Student: The target is a methyltransferase type 11 domain-containing protein: MDNQEPTYIEDYHDFLDETEQSKLGLMSNGTWDLDPRRLGIMLSRYKFVSKMLSGHKKTVEIGCGDAFGSRVVRQEVKELTVADIEPRFIEDIIKRNSVKWPLIPVVHDILEKPFESTFDSAYSLDVLEHIPAKFEDTFINNIKLSLNNDGVVILGMPSLESQQYASPASKAGHINCKSGHEFKALCDKHFKHVFLFSMNDEVVHTGFYPMAHYLLALCVK

The starting minibinder is: MSTETLNKIADIVVEIQELVEAKSNIERIYELQEELKELAKDDPEMLEFVEQFNSNVEKEIKKQ

This is the structural model for those sequences.
């Protein structure tokens, strides 16, 4: 067994002294306090996105919230724009700046209009289930219009079948959840190729969709 | 603060961070720092952030 030199111990203490504590974000601080397991599940969704989009140059997140998990995607893409309709989230992201893993925060309502610039890829997690069904085609089409040719989008939402287990607060906001079949059919209307995945907790699978907690659609323009 | 102003602040913060990381174009960084102060002047909480952000940027430039 190698003996550790005093320099190793000094490097460790220097690391601790130089490292400022991070804030998780306006919403994620509360999630950590009230239900910390949920952050792990959220981060696993971002990990899936990061691996699917790895190497892309310009990516946009639609409905980023406090963008706590967005850094995981930023490690794998060259530029990451994070958009939300709530200005308080964007202000929070600006104030938690990162020199090493910069995000490009923007207040933008995708239902109102597509982005003027286009992206290689987009993703939207935990947003579509809050969009009234009459506006879902507008939501998806405006994301599609924000993509370069051959652009990729990942859409994620809780499954319709999992809503019986959701908290009362989640059920109140979940006005547009879909079964796996319905979700794939919706995406097929707009995209050339659609690949449907599921998650239970942190595990990505392509198994029996009626038992899935969460759905992820990888769509190619 | 208007959405347009907030989005401009966000873009400028990102540009400064990129320039600092690239160790380049200090004159542009100073211009952007002044623009940040002007954009935030009527929002006390944002101005406080901008002043701290600008101070941290100056410290990073001096380390280079």
């Amino acid at each position: 067994m190698d003996n550790q030199e005093p320099t190793y111990i000094e490097d460790y203490h220097d690391f601790l002294d130089e490292t400022e504590q991070s804030k998780l974000g306006l919403m994620s601080n509360g999630t950590w306090d009230l239900d910390p397991r949920r952050l792990g599940i959220m981060l696993s969704r971002y990990k899936f996105v990061s691996k699917m989009l790895s190497g892309h140059k310009k990516t946009v997140e639609i409905g980023c919230g406090d963008a706590f998990g967005s850094r995981v995607v930023r490690q794998e893409v060259k530029e990451l724009t994070v958009a939300d309709i709530e200005p308080r989230f964007i202000e929070d992201i600006i104030k938690r700046n990162s020199v090493k893993w910069p995000l490009i925060p923007v207040v933008h309502d995708i239902l109102e209009k597509p982005f003027e610039s286009t992206f290689d890829s987009a993703y939207s997690l935990d947003v579509l289930e809050h969009i009234p069904a009459k506006f879902e085609d507008t939501f998806i089409n405006n994301i599609k219009l924000s993509l370069n040719n051959d652009g990729v989008v990942i859409l994620g939402m809780p499954s319709l079948e999992s809503q019986q287990y959701a908290s009362p607060a989640s059920k109140a906001g979940h006005i547009n959840c879909k079964s796996g079949h319905e979700f794939k059919a919706l995406c097929d209307k707009h995209f050339k190729h659609v690949f449907l995945f599921s998650m239970n907790d942190e595990v990505v699978h392509t198994g029996f969709y009626p038992m899935a907690h969460y759905l992820l659609a990888l769509c190619v323009k | 603060m208007s959405t347009e102003t907030l989005n401009k602040i966000a873009d400028i913060v990102v540009e400064i961070q990129e320039l600092v990381e690239a160790k380049s174009n200090i004159e542009r960084i100073y211009e952007l720092q002044e623009e940040l102060k002007e954009l935030a002047k009527d929002d006390p909480e944002m101005l406080e952030f901008v002043e701290q952000f600008n101070s941290n940027v100056e410290k990073e430039i001096k380390k280079q």

Where do they meet?

Tutor: Binder helix 1 lies across a target helix bearing Ile90, Glu91, Ile94 and Lys95, and a strand running from Ile104 to Val107. Binder helix 3 also meets that target helix. All structures and binding effects here are computed rather than measured.

Student: How does p.Gln17Tyr + p.Glu21Tyr + p.Glu45Ser bind compared with the start?

Tutor: It is predicted to bind about as well, so the start remains the current lead. Binder Tyr17 rests against target Asn97 and Val99, which glutamine only grazed, while position 21 makes no lasting contact. Ser45 replaces a negative charge near target Glu91 with a hydrogen bond to Lys95. These contacts look helpful, yet bring no net gain.

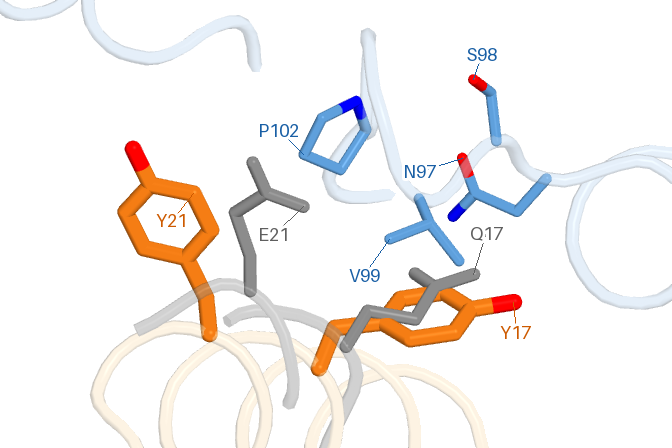
Binder p.Gln17Tyr + p.Glu21Tyr with target Asn97, Ser98, Val99 and Pro102, showing old side chains gray, new ones orange and target residues blue. Throughout, dashed lines are the polar contacts of just the one model drawn; some don't hold up in repeat predictions, and the text doesn't count them.

Student: How does p.Ala10Met + p.Val14Phe stack up against the current lead?

Tutor: Behind it, by prediction. Binder Ala10 sits against target Ile94 and Pro105, and Val14 against Ile104. With both enlarged, the binder cannot be placed reliably, perhaps because the extra bulk holds helix 1 off the surface.

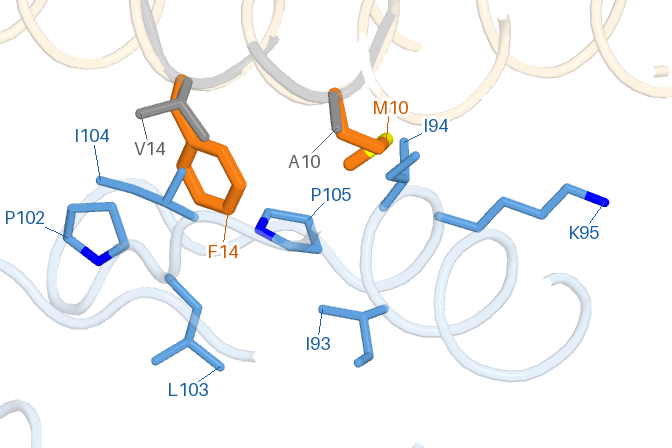
Binder p.Ala10Met + p.Val14Phe overlaid on the earlier pose, with target Ile94, Ile104 and Pro105.

Student: Would p.Met46Val + p.Phe53Met be a stronger or weaker candidate?

Tutor: Weaker, the predictions suggest. Binder Met46 touches target Glu91, whereas Phe53 has no regular partner. The variant's placement is uncertain. Short, branched valine may lack methionine's reach, but this pair cannot separate the two effects.

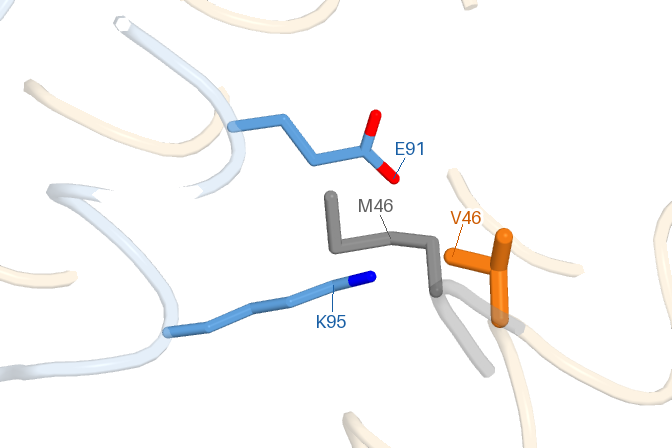
Binder p.Met46Val overlaid on the earlier pose, with target Glu91 and Lys95.

Student: Describe how p.Gln17Val + p.Phe49Glu binds compared with the current lead.

Tutor: It is predicted to bind more weakly, with no dependable arrangement. Binder Gln17 only skims a target loop, but Phe49 covers target Ile94 and Lys95. Putting a charge against hydrophobic Ile94 is a plausible cost, though Val17 could contribute.

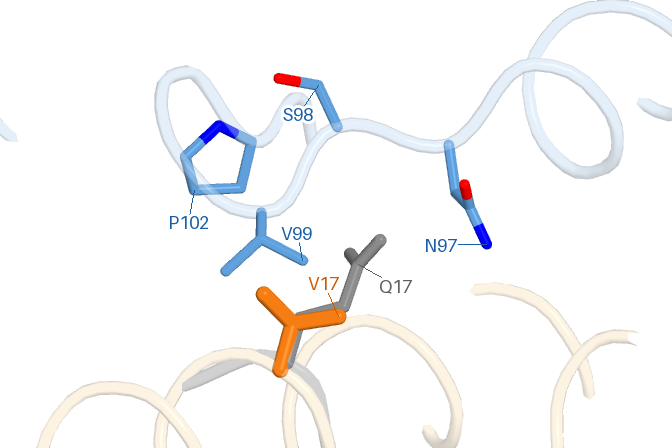
Binder p.Gln17Val overlaid on the earlier pose, with target Asn97, Ser98, Val99 and Pro102.

Student: Where does p.Thr3Asn + p.Gln17Tyr + p.Glu45Ser stand on binding?

Tutor: Ahead in the predictions, and it becomes the current lead. Binder Asn3 touches target Val107, as threonine did. Tyr17 again meets target Asn97 and Val99, Ser45 hydrogen-bonds to Lys95, and binder Met46 now reaches that lysine too. Unlike the earlier variant with Tyr17 and Ser45, this one has Asn3 and keeps Glu21, so either difference could matter.

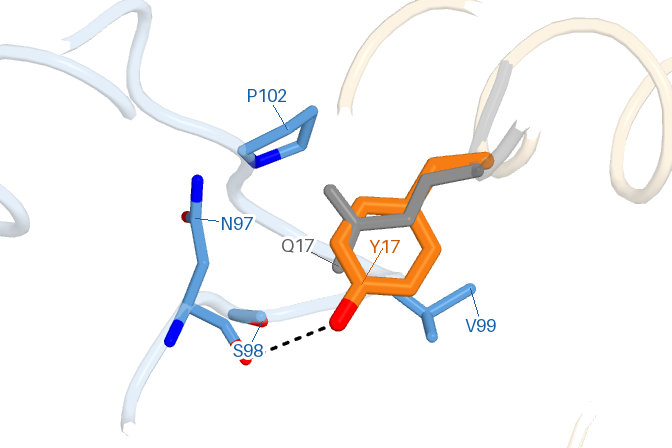
Binder p.Gln17Tyr with target Asn97, Ser98, Val99 and Pro102.

Student: Is p.Asn7Lys + p.Ser45Lys likely to be stronger or weaker?

Tutor: Far weaker, as modelled, and its position is unresolved. In the current lead, binder Asn7 lies against target Val106 and Val107 and hydrogen-bonds to the Val107 backbone. Lysine may not reproduce that short amide's geometry, while Lys45 could repel target Lys95, serine's former partner.

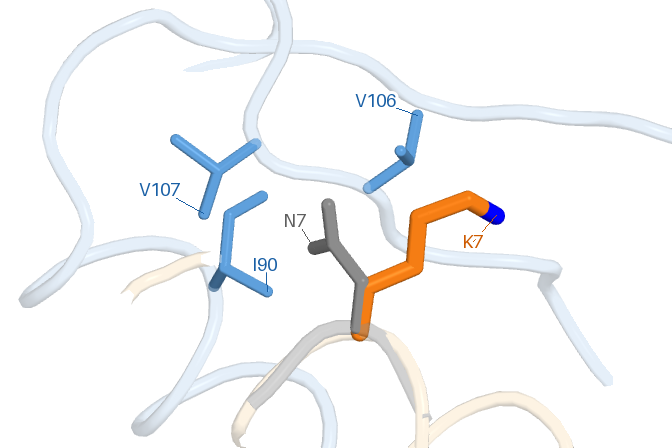
Binder p.Asn7Lys overlaid on the earlier pose, with target Ile90, Val106 and Val107.

Student: How does binding compare for p.Asn56Glu?

Tutor: It is expected to bind much as the current lead does, and is not kept. Neither side chain at this helix 3 position steadily touches the target, which may be why the charge is tolerated.

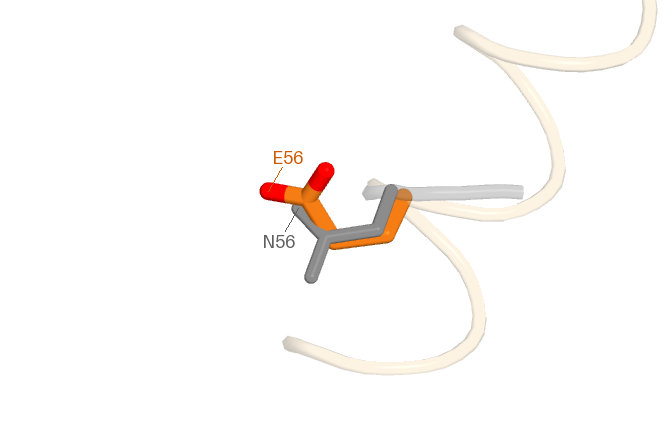
Binder p.Asn56Glu, with no target residue close enough to draw.

Student: How does p.Asn7His + p.Ile12Leu + p.Tyr17Gln stack up?

Tutor: Behind the current lead in predicted binding. The binder adopts a different pose, with His7 touching target Asp150 and Val220 and hydrogen-bonding to the backbone of Asp150 instead of Val107. Binder Gln17 lacks tyrosine's loop contacts, and position 12 stays unengaged. Losing the contacts at 7, 17 or both may undo the original fit.

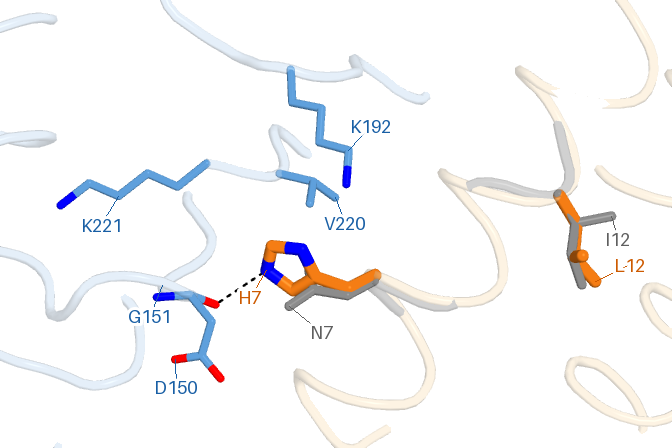
Binder p.Asn7His + p.Ile12Leu, the old binder overlaid on the new pose, with target Asp150 and Val220.

Student: Would p.Phe53Met alone make a stronger or weaker candidate?

Tutor: Stronger, by computation, and it becomes the current lead. Neither residue has a steady target partner, so contacts do not explain the gain. It does cast suspicion on Val46 in the earlier pairing, although the background has changed.

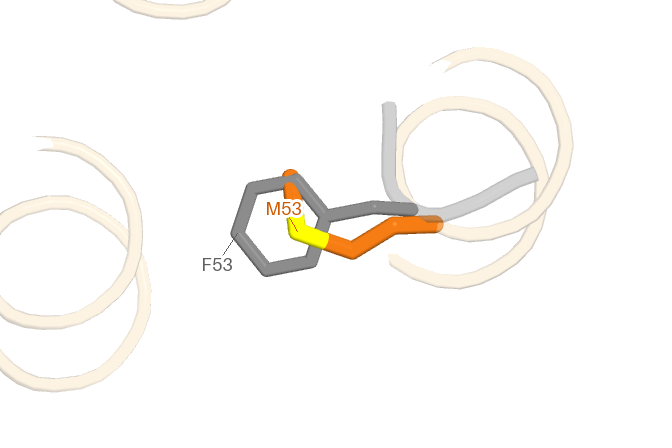
Binder p.Phe53Met, with no target residue close enough to draw.

Student: Describe the binding of p.Phe49Tyr relative to the current lead.

Tutor: It is predicted to bind far more weakly. Binder Tyr49 keeps the contacts with target Ile94 and Lys95 and even adds a hydrogen bond to the Ile94 backbone, so the contacts leave the loss unexplained. Possibly, taking the hydroxyl out of water costs more than that bond repays.

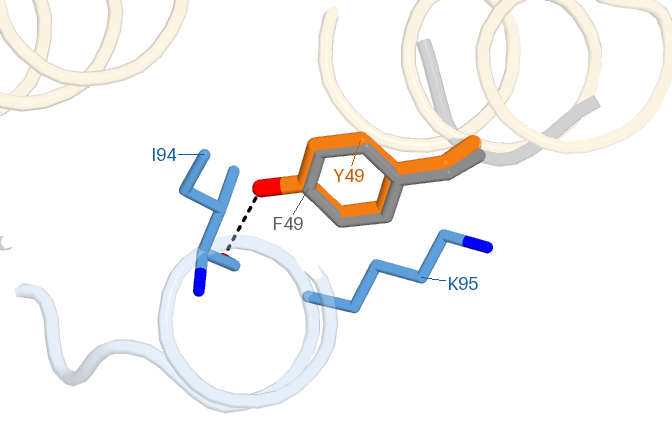
Binder p.Phe49Tyr with target Ile94 and Lys95.

Student: Where does p.Glu21Tyr stand by itself?

Tutor: Roughly level in the predictions, so binder Glu21 stays. Glutamate by now touches target Val99; tyrosine keeps that contact and adds Lys100, without evident benefit.

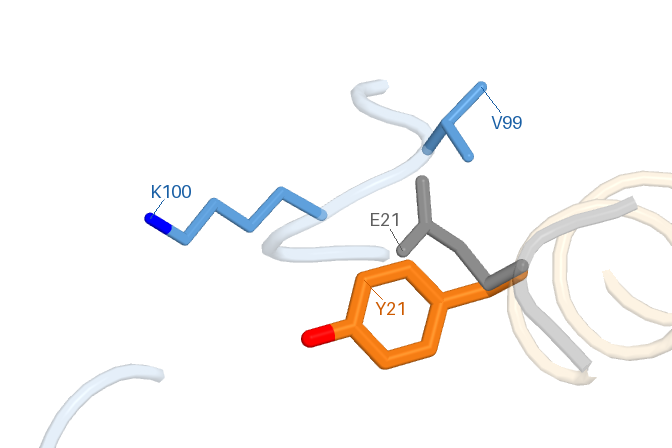
Binder p.Glu21Tyr with target Val99 and Lys100.

Student: Would p.Val14Ala + p.Glu60Met be stronger or weaker?

Tutor: Stronger, as modelled, making it the current lead. Binder Ala14 only brushes target Leu103 and Ile104, where valine pressed against Ile104. Met60 gains a hydrophobic contact with target Val99 that glutamate lacked, and binder Val13 now meets Ile94. A closer seat for helix 1, the new methionine contact, or both could be responsible.

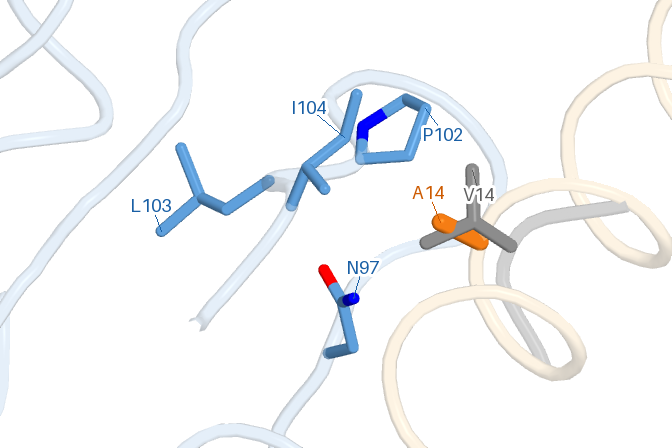
Binder p.Val14Ala with target Asn97, Pro102, Leu103 and Ile104.

Student: How does p.Asp11Ala + p.Leu36Ala bind by comparison?

Tutor: It is predicted to bind more tightly, and both mutations carry forward. Binder Asp11 grazed target Ile104 and Leu36 had no steady partner; neither alanine engages the target. Elsewhere, binder Ala14 settles against Ile104, and Met46 gains contact with target Ile94 as Ile9 loses it. The benefit may therefore be indirect.

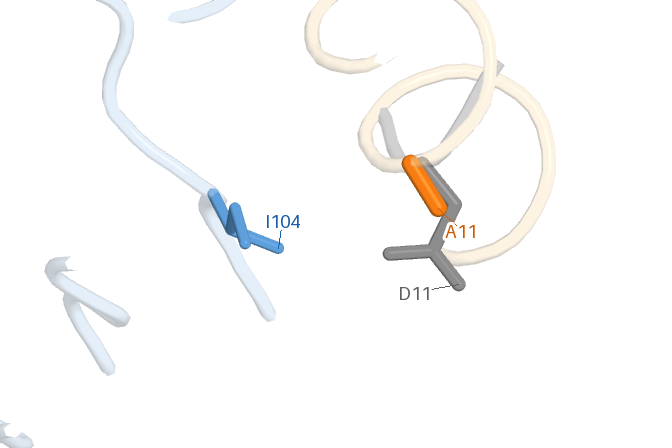
Binder p.Asp11Ala with target Ile104.

Student: How does p.Ala10Gly + p.Glu34Ala fare against that design?

Tutor: Ahead, by prediction, so it is now the current lead. Binder Gly10 touches target Ile94 and Pro105 more lightly than alanine did, and position 34 remains out of contact. However, binder Tyr17 and Glu18 both gain target Pro102. Glycine usually destabilizes helices, but here it may allow a closer approach, though its effect is not isolated.

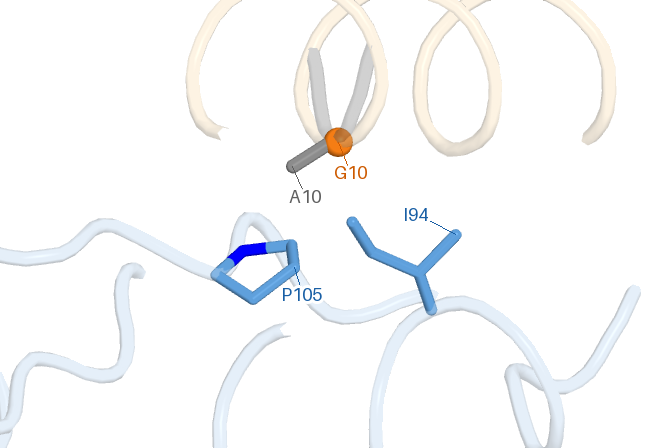
Binder p.Ala10Gly with target Ile94 and Pro105.

Student: Is p.Asn7Tyr a stronger or weaker candidate?

Tutor: Far weaker, the predictions say, with no trustworthy placement. This single mutation isolates binder Asn7. A large ring probably cannot fit beside target Val106 and Val107 while preserving the amide's hydrogen bond to the strand backbone.

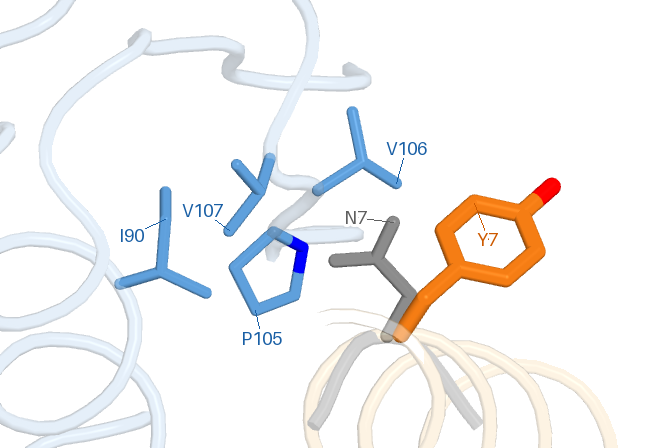
Binder p.Asn7Tyr with target Ile90, Pro105, Val106 and Val107.

Student: Describe how p.Leu6Trp + p.Gly10Phe + p.Val13His binds.

Tutor: It is expected to bind far more weakly than the current lead, and no clear arrangement emerges. Binder Leu6 nestles among target Pro87, Ile90, Glu91 and Ile94, with Gly10 and Val13 also beside Ile94. Enlarging all three probably crowds that helix, though none can be blamed alone.

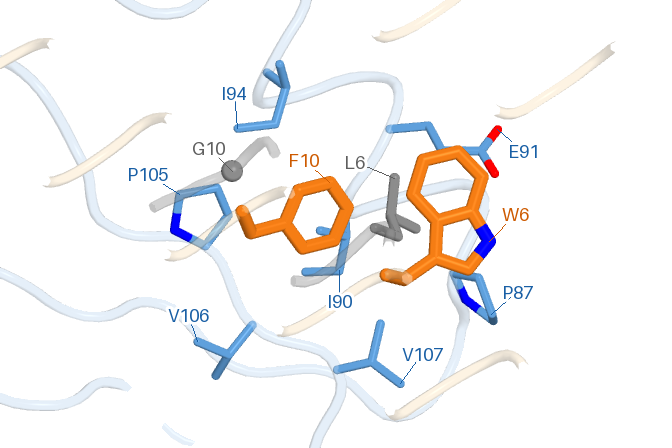
Binder p.Leu6Trp + p.Gly10Phe overlaid on the earlier pose, with target Pro87, Ile90, Glu91, Ile94 and Pro105.

Student: How does p.Phe49Leu stack up?

Tutor: Behind the current lead, as computed. Binder Leu49 keeps target Lys95 but loses Ile94. Binder Leu6 also loses Ile94, Tyr17 loses Pro102, and Ser45 loses its hydrogen bond to Lys95. Hydrophobicity alone seems insufficient, and phenylalanine's shape may help position both helices.

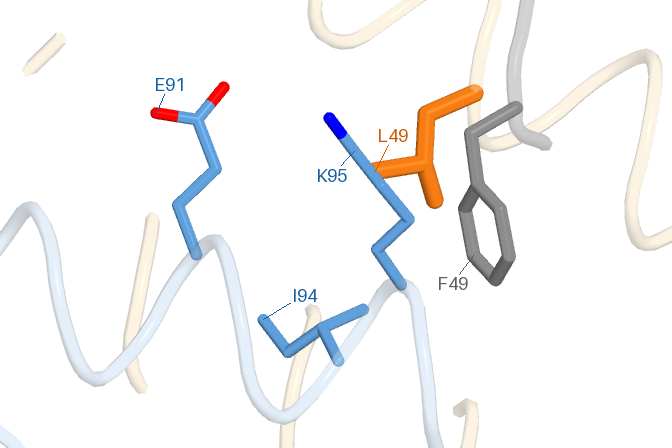
Binder p.Phe49Leu with target Glu91, Ile94 and Lys95.

Student: Which design is best overall?

Tutor: The one carrying p.Thr3Asn + p.Ala10Gly + p.Asp11Ala + p.Val14Ala + p.Gln17Tyr + p.Glu34Ala + p.Leu36Ala + p.Glu45Ser + p.Phe53Met + p.Glu60Met. It is predicted to bind far better than the start, with a confidently modelled interface.

Its sequence is: MSNETLNKIGAIVAEIYELVEAKSNIERIYELQAEAKELAKDDPSMLEFVEQMNSNVEKMIKKQ

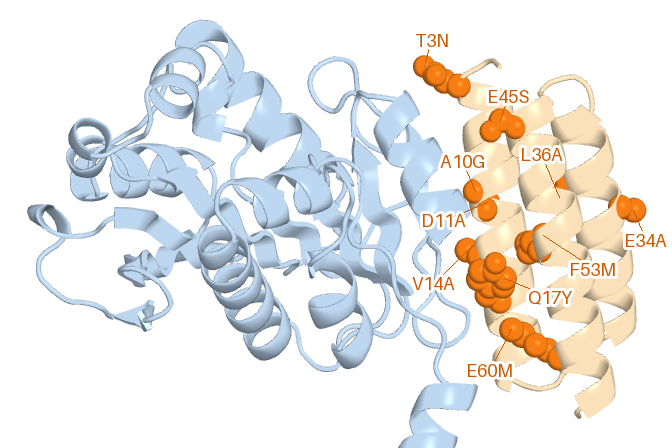
The whole final complex, with the target pale blue, the binder pale orange and side chains that differ from the start as orange spheres.

Student: What does this target want from a binder?

Tutor: The predictions favor hydrophobic cover for target Ile94 from binder Leu6, Val13 and Phe49, plus the compact amide of Asn7 bonding to the target's Val107 backbone. Single mutations support Asn7 and Phe49 most directly, along with Met53, which lacks steady target contact.

From combined mutations, and so less certainly, they favor small residues at binder positions 10 and 14, tyrosine at 17 along the target's Asn97 to Pro102 loop, methionine at 60 against Val99, and neutral serine at 45 between target Glu91 and Lys95. Binder Met46 lies against that same pair, and Glu18 forms a salt bridge with target Arg74.

They disfavor added bulk on the contact face of helix 1 from positions 6 to 14, a charge at 45, and replacing Asn7 or Phe49, even when the change is as modest as phenylalanine to tyrosine.